Editing a nanobody against an HTH LytTR-type domain

The target is an HTH LytTR-type domain-containing protein from an unclassified Lysinibacillus: MQVARMELGKVVVYMVDGDWFEIKETLQELENLLGEQFVRISKSAIVNIDSIKTVKASFNGTMELYLENGYEEVISRTYRKQFKERLGVK

The starting binder is a 117-residue nanobody: QVQLQESGGGLVQAGGSLRLSCKASGITIRFSSMTWYRQAPGKERELVALITTDGIARTVDSVKGRFTISRDNVQNTVYLEMNNLKPEDTAVYYCNALDRATDDDYWGQGTQVTVSS

The site lies mostly on the target's strands and loops. Its strands present charged side chains (Arg5, Glu7, Glu22, Glu64, Glu72, Glu73) among aromatic ones (Tyr14, Trp20, Tyr71), and its loops contribute Leu8, Lys43, Ser44 and Ser76. Numbering runs sequentially along each chain, without an antibody scheme.

All structures and outcomes here come from computation, not measurement. Each trial edits the current lead, initially the starting binder, and is compared with it.

Is T52A + A101S predicted to be favourable or unfavourable for binding? The binder's Thr52 in CDR2 grazes target Arg5 and Glu7, and its Ala101 in CDR3 makes a backbone hydrogen bond with target Arg77. Strongly favourable, and both edits enter the current lead. Ser101 keeps that bond and adds packing against target Thr62, Ala52 remains peripheral, and binder Arg30 loses a hydrogen bond to target Tyr66. The added packing may help, but neither edit is tested alone.

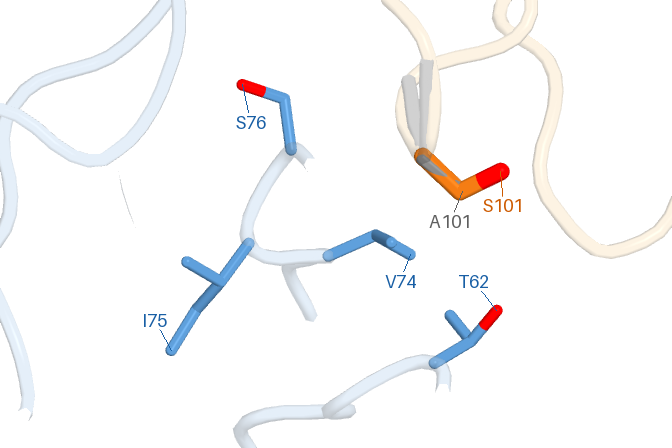
A101S near target Thr62, Val74 and Ser76, with the old side chain gray, the new one orange and target residues blue. The close-ups each come from a single predicted structure, whose polar contacts are dashed; the description keeps to bonds found in a majority of the models.

Does D54N help, hurt or do neither in the model? The binder's Asp54 in CDR2 forms a salt bridge with target Arg5, packs against target Glu72 and hydrogen-bonds to its backbone. It hurts badly, and no reliable pose emerges. Asparagine is similar in size but uncharged, so the charge pairing with Arg5 probably matters.

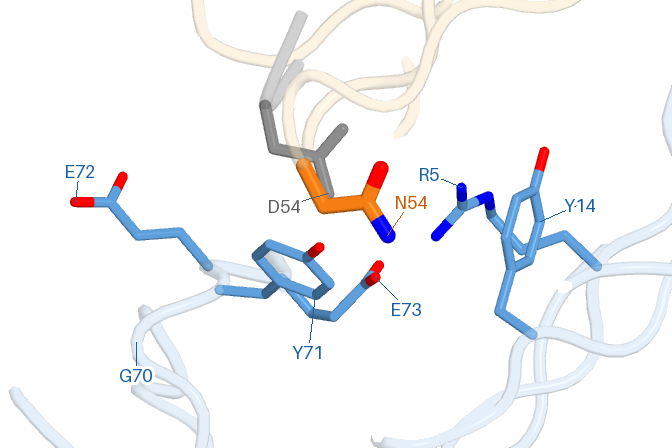
D54N near target Arg5, Tyr71 and Glu72.

Does R58K reduce the binder's predicted affinity? Its Arg58 in CDR2 lies against target Glu7, Val12 and Trp20, with salt bridges to Glu7 and Glu22. Yes, it reduces it. Lys58 keeps the packing but loses the salt bridges, and binder Ser101 slips off target Thr62. Arginine's longer reach and broad charged tip seem better suited to these glutamates.

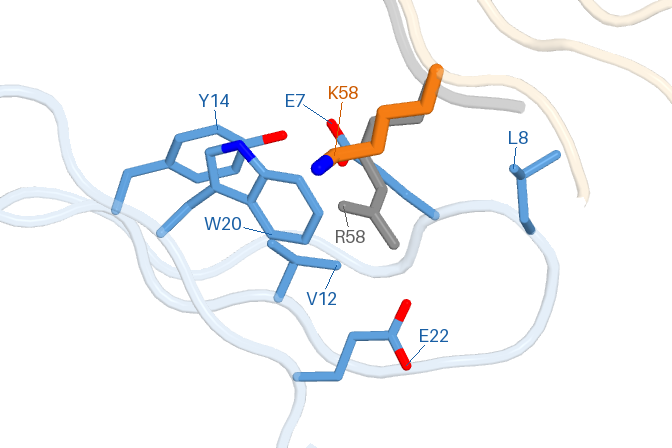
R58K near target Glu7, Trp20 and Glu22.

Is L98I expected to be favourable or unfavourable? The binder's Leu98 in CDR3 only brushes target Ser44. Unfavourable. Ile98 has no consistent target contact, but so small a loss explains little. Branching next to the backbone may disturb the loop's shape.

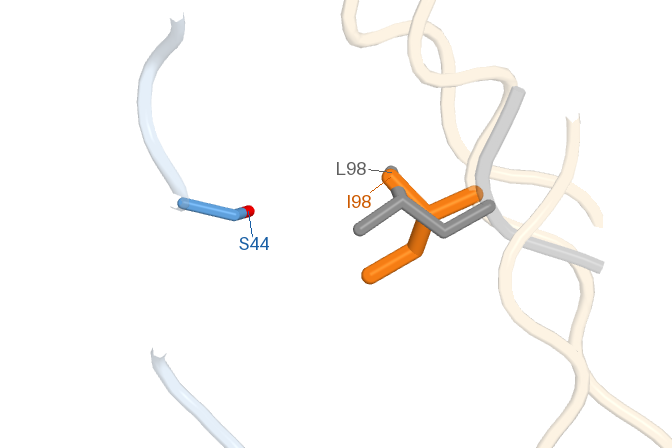
L98I near target Ser44.

How does I56P + R58T rate for predicted binding? In CDR2, the binder's Ile56 rests on target Tyr14 and Tyr71, while its Arg58 pairs with target Glu7 and Glu22. It hurts severely, leaving the placement uncertain. Proline constrains the backbone and threonine is short and uncharged, so either could be responsible.

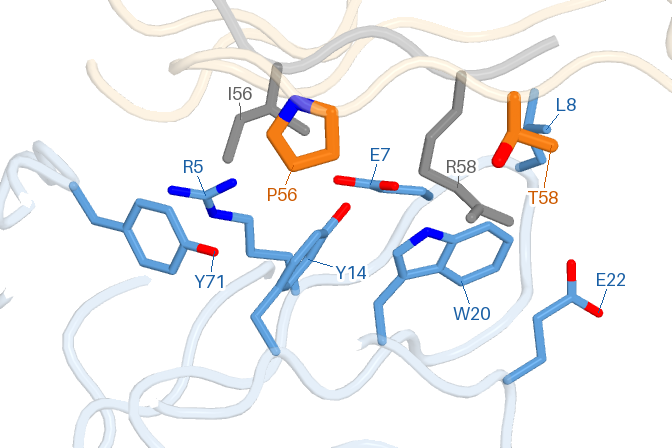
I56P + R58T near target Glu7, Tyr14, Glu22 and Tyr71.

Does R100K lower the computed affinity? The binder's Arg100 in CDR3 forms a salt bridge with target Glu73 and packs against Val74. No, it raises it, and Lys100 joins the current lead. Lysine keeps those contacts and hydrogen-bonds to target Ser44, while binder Asp103 gains packing against target Ser42. The starting design has these contacts too, so they are an incomplete explanation; the slimmer side chain may simply fit better.

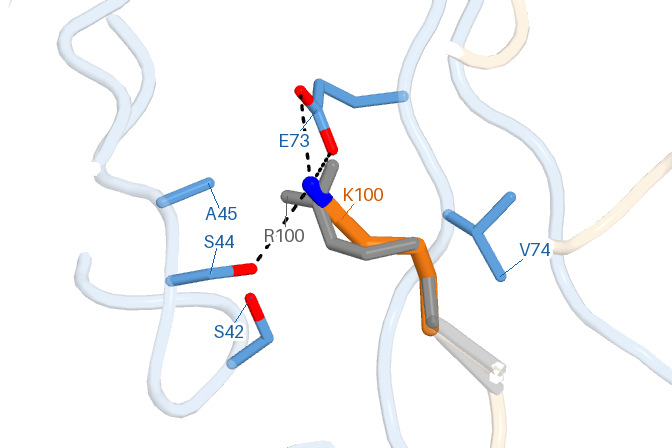
R100K near target Ser44, Glu73 and Val74.

Is D54W + R58G favourable or unfavourable in the model? The binder's Asp54 pairs with target Arg5, and its Arg58 with target Glu7 and Glu22. Very unfavourable, with no dependable pose. Bulky tryptophan and side-chain-free glycine strip both charges from CDR2, which probably removes its main attachments.

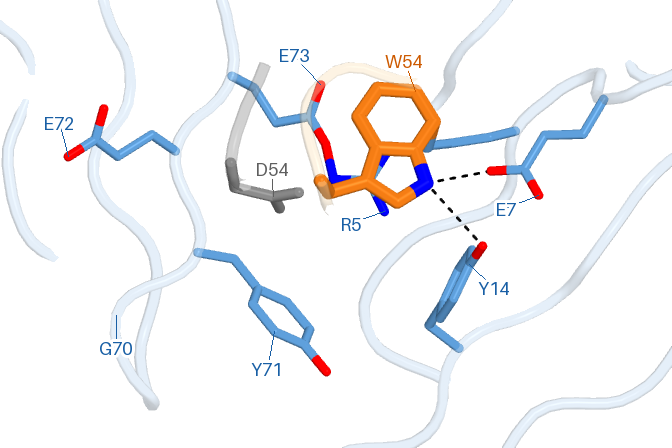
D54W near target Arg5, Tyr14 and Glu72.

Is R30Y + D103I predicted to help, hurt or be neutral? The binder's Arg30 in CDR1 forms a salt bridge with target Glu64. Its Asp103 in CDR3 packs against target Ser42 and Lys43, hydrogen-bonding to Ser76 and the Lys43 backbone. It hurts greatly, and the binder cannot be placed with confidence. Tyrosine lacks the charge and isoleucine's side chain cannot hydrogen-bond, though their shares of the loss are unknown.

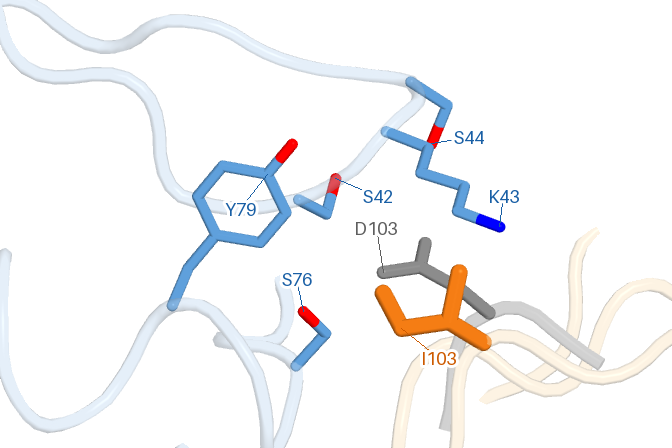
D103I, laid onto the earlier design's pose, near target Ser42, Lys43 and Ser76.

Does D54R + K100R reduce the expected affinity? The binder's Asp54 pairs with target Arg5, and its Lys100 contacts target Ser44, Glu73 and Val74. Yes, sharply, and the model settles on no clear pose. Arg54 would put a positive charge beside the target's Arg5, a likely repulsion, while K100R undoes the earlier gain.

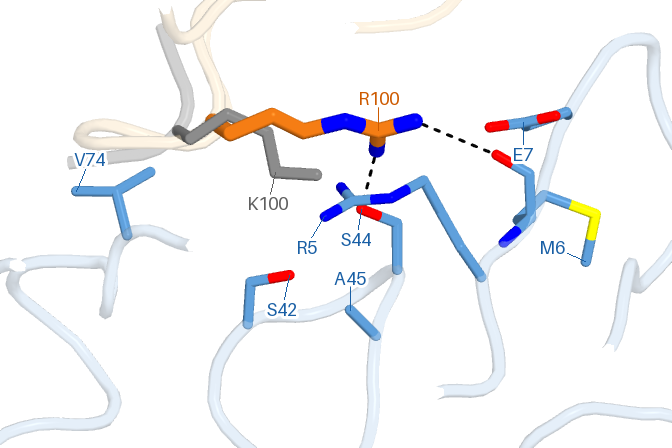
K100R near target Arg5, Ser44 and Val74.

Is F31M + L50F favourable or unfavourable for modelled binding? The binder's Phe31 in CDR1 covers target Ser58, Phe59, Thr62 and Glu64, and its Leu50 in CDR2 rests on target Glu7 and Leu8. Neither; it looks neutral, and the current lead stays. Met31 packs against target Glu64 and Val74, Phe50 keeps leucine's partners, and binder Arg58 loses its salt bridge to target Glu22. Both positions may accept other sizeable hydrophobic residues, unless the effects cancel.

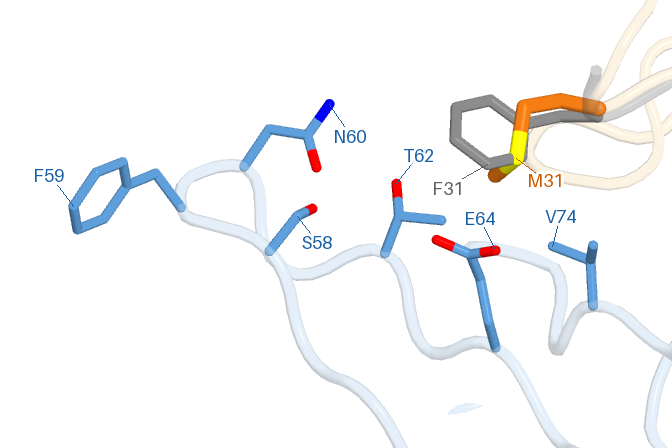
F31M near target Phe59, Thr62, Glu64 and Val74.

How does T28I + T102S rate in the prediction? The binder's Thr28 in CDR1 has no lasting target contact, and its Thr102 in CDR3 skims target Ser76 and Arg77. Neutral, so neither edit is kept. Ile28 grazes target Asn60 and Ser102 grazes Arg77, probably too lightly to matter. Hydrogen bonds appear from binder Arg30 to target Tyr66 and from binder Thr53 to the target's Glu72 backbone, without evident benefit.

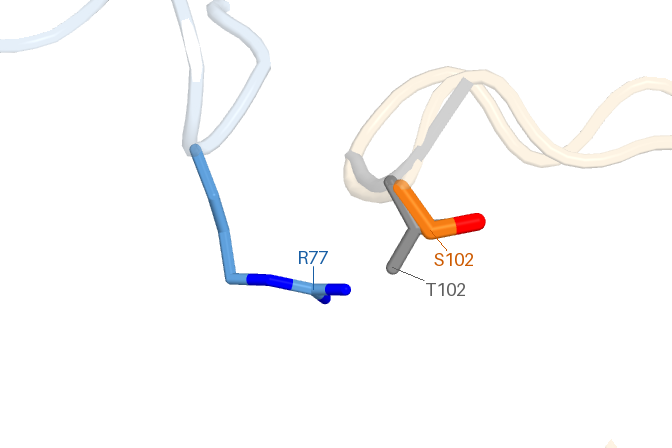
T102S near target Arg77.

Does F31G + T53K reduce the predicted affinity? The binder's Phe31 covers the target patch around Phe59 and Thr62, while its Thr53 in CDR2 just reaches target Glu72. Yes, by a lot. Gly31 loses steady contact, and binder Asp103 leaves target Ser42. Lys53 gains a salt bridge with target Glu72 and packing on Val74, and binder Val60 meets target Leu8. These gains may be too little to replace the ring, though Lys53 could carry its own cost.

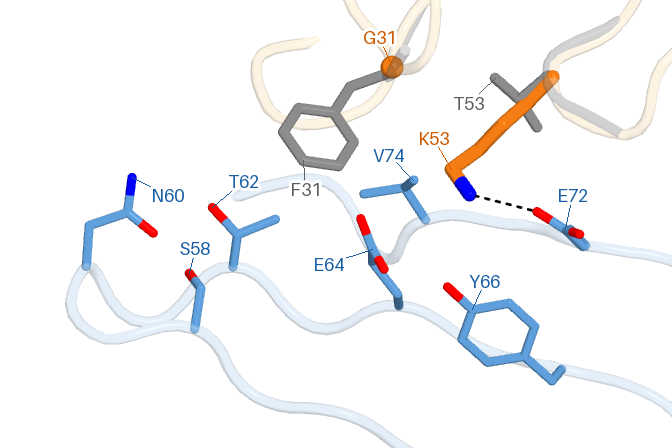
F31G + T53K near target Thr62, Glu64, Glu72 and Val74.

Is R58Q computed to be favourable or unfavourable? The binder's Arg58 lies across target Val12 and Trp20 and pairs with Glu7 and Glu22. Unfavourable. Gln58 packs against target Leu8 and Trp20 and hydrogen-bonds to Tyr14, but makes no salt bridge. As with lysine, packing without charge pairing appears insufficient.

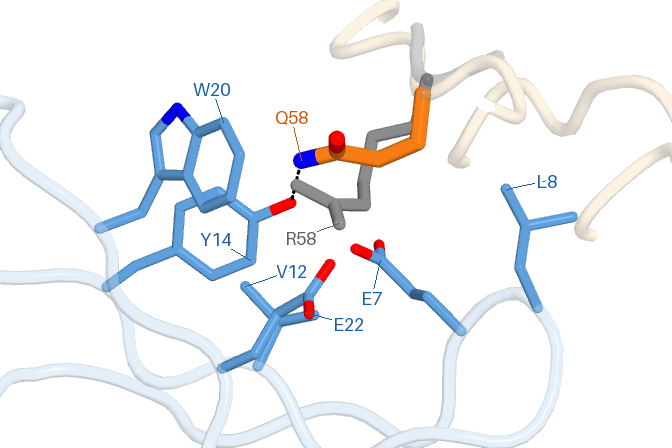
R58Q near target Leu8, Tyr14, Trp20 and Glu22.

Does K100R + T102D help, hurt or leave predicted binding alone? The binder's Lys100 engages target Ser44, Glu73 and Val74, and its Thr102 lightly touches target Ser76 and Arg77. It hurts badly. Arg100 keeps lysine's contacts and Asp102 only grazes target Arg77, so the contacts do not explain the drop. Restoring arginine presumably costs something, and the aspartate may add to it.

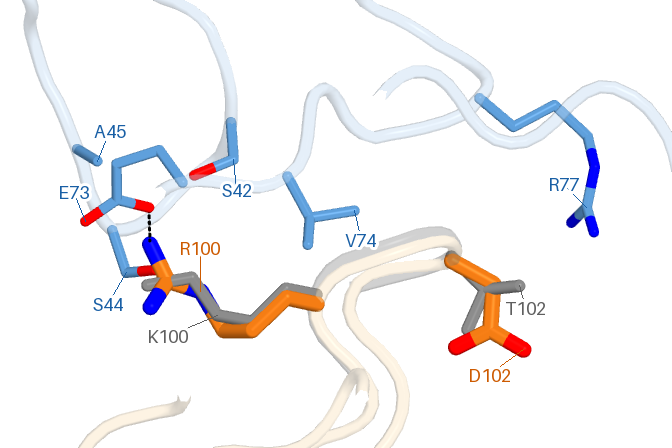
K100R + T102D near target Ser44, Glu73 and Arg77.

Does R30P + R58T lower the modelled affinity? The binder's Arg30 pairs with target Glu64, and its Arg58 with target Glu7 and Glu22. Yes, steeply, with no trustworthy pose. Both CDR1 and CDR2 lose a charge suited to the acidic surface, and proline may also distort CDR1.

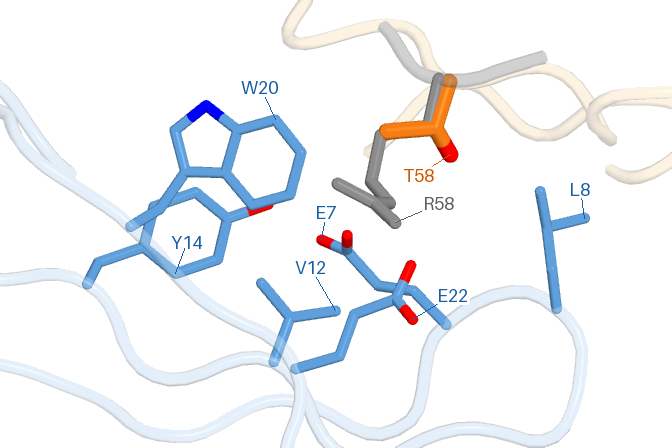
R58T near target Glu7, Trp20 and Glu22.

Is T59W predicted to be favourable or unfavourable? The binder's Thr59 in CDR2 only brushes target Leu8. Neither, and it is not carried forward. Trp59 touches Leu8 just as lightly, suggesting that the extra bulk stays outside the interface. Binder Lys100 comes near the like-charged target Arg5, with no clear net cost.

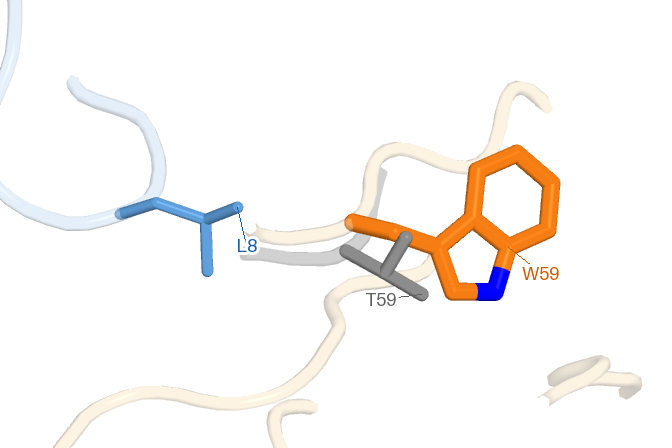
T59W near target Leu8.

How does D54E rate for expected binding? The binder's Asp54 holds target Arg5 by a salt bridge and the Glu72 backbone by a hydrogen bond. It hurts a great deal. Glu54 keeps both and adds packing on target Tyr71, but binder Phe31, Ile56 and Lys100 lose contacts with target Ser58, Tyr14 and Ser44 respectively. Lys100 also approaches target Arg5. The longer side chain probably shifts the binder, so length appears to matter as well as charge.

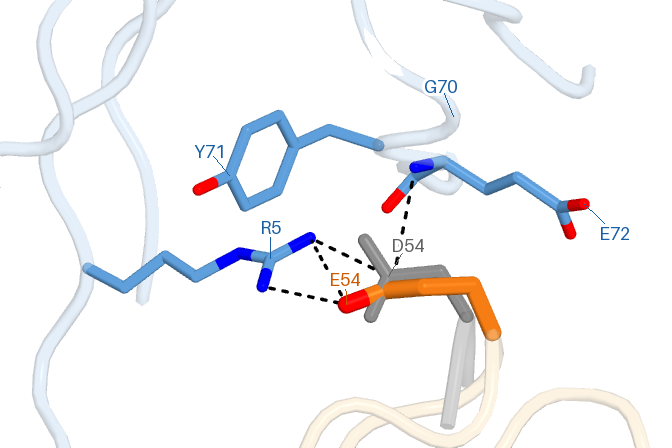
D54E near target Arg5, Tyr71 and Glu72.

Does I56Y + R58S reduce the predicted affinity? The binder's Ile56 sits on target Tyr14 and Tyr71, and its Arg58 spans target Glu7, Trp20 and Glu22. Yes, greatly. Tyr56 only skims target Glu7 and Tyr14, and Ser58 only Leu8. A new backbone hydrogen bond from binder Asp103 to target Lys43 seems too little to offset the lost packing and salt bridges.

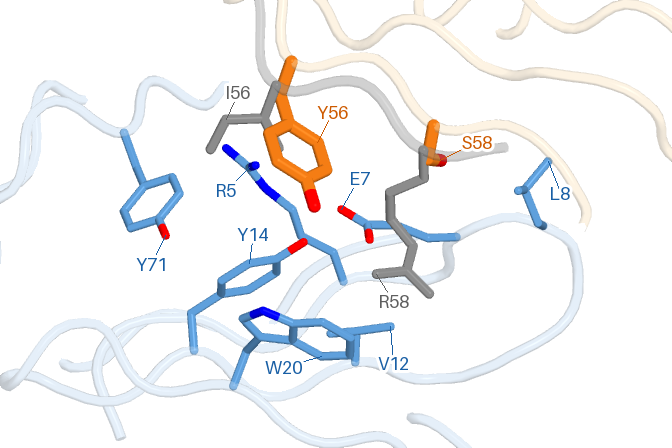
I56Y + R58S near target Glu7, Tyr14, Trp20 and Tyr71.

Is K100R + D103H favourable or unfavourable in the prediction? The binder's Lys100 contacts target Ser44, Glu73 and Val74, and its Asp103 hydrogen-bonds to target Ser76 and the Lys43 backbone. Strongly unfavourable. Arg100 retains Glu73 and Val74 but loses Ser44 and nears target Arg5. His103 packs on Lys43 and hydrogen-bonds to Ser44 in place of aspartate's partners. Charge repulsion and the altered bonding may both contribute.

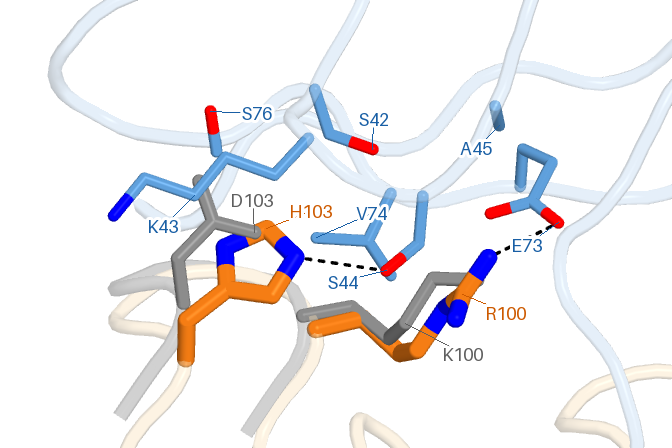
K100R + D103H near target Lys43, Ser44, Glu73 and Ser76.

The best design overall carries T52A + R100K + A101S. It has a confidently modelled interface and is predicted to bind far better than the start: QVQLQESGGGLVQAGGSLRLSCKASGITIRFSSMTWYRQAPGKERELVALIATDGIARTVDSVKGRFTISRDNVQNTVYLEMNNLKPEDTAVYYCNALDKSTDDDYWGQGTQVTVSS

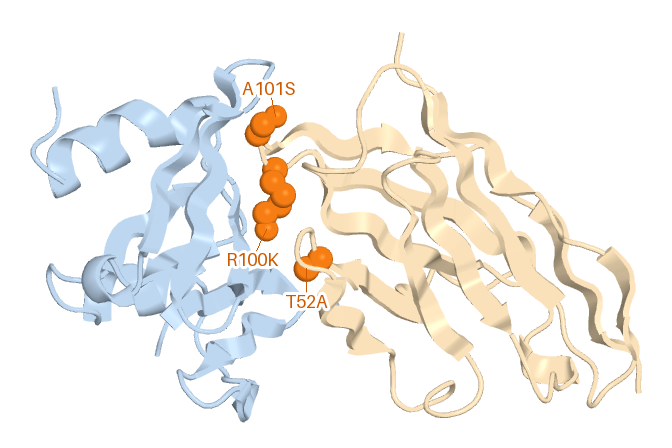
The final complex, with the target pale blue, the binder pale orange and the side chains that differ from the start as orange spheres.

The predictions favour a binder that matches this target's charges with side chains of the right length. The clearest preferences are binder Asp54 against target Arg5 and the Glu72 backbone, Arg58 across target Trp20 towards Glu7 and Glu22, and lysine over arginine at binder position 100, beside target Glu73. Binder Leu98 is preferred to isoleucine despite its slight contact.

Evidence from paired edits is less certain. It favours keeping binder Ala52 with Ser101, Arg30 facing target Glu64, Ile56 on target Tyr14 and Tyr71, and Asp103 by target Lys43 and Ser76. Binder positions 31 and 50 appear to suit sizeable hydrophobic residues, while 28, 59 and 102 tolerate the isoleucine, tryptophan and serine tried there. The predictions argue against even conservative substitutions at 54 and 58, and against the combinations that bring proline or glycine into these loops or aspartate into position 102.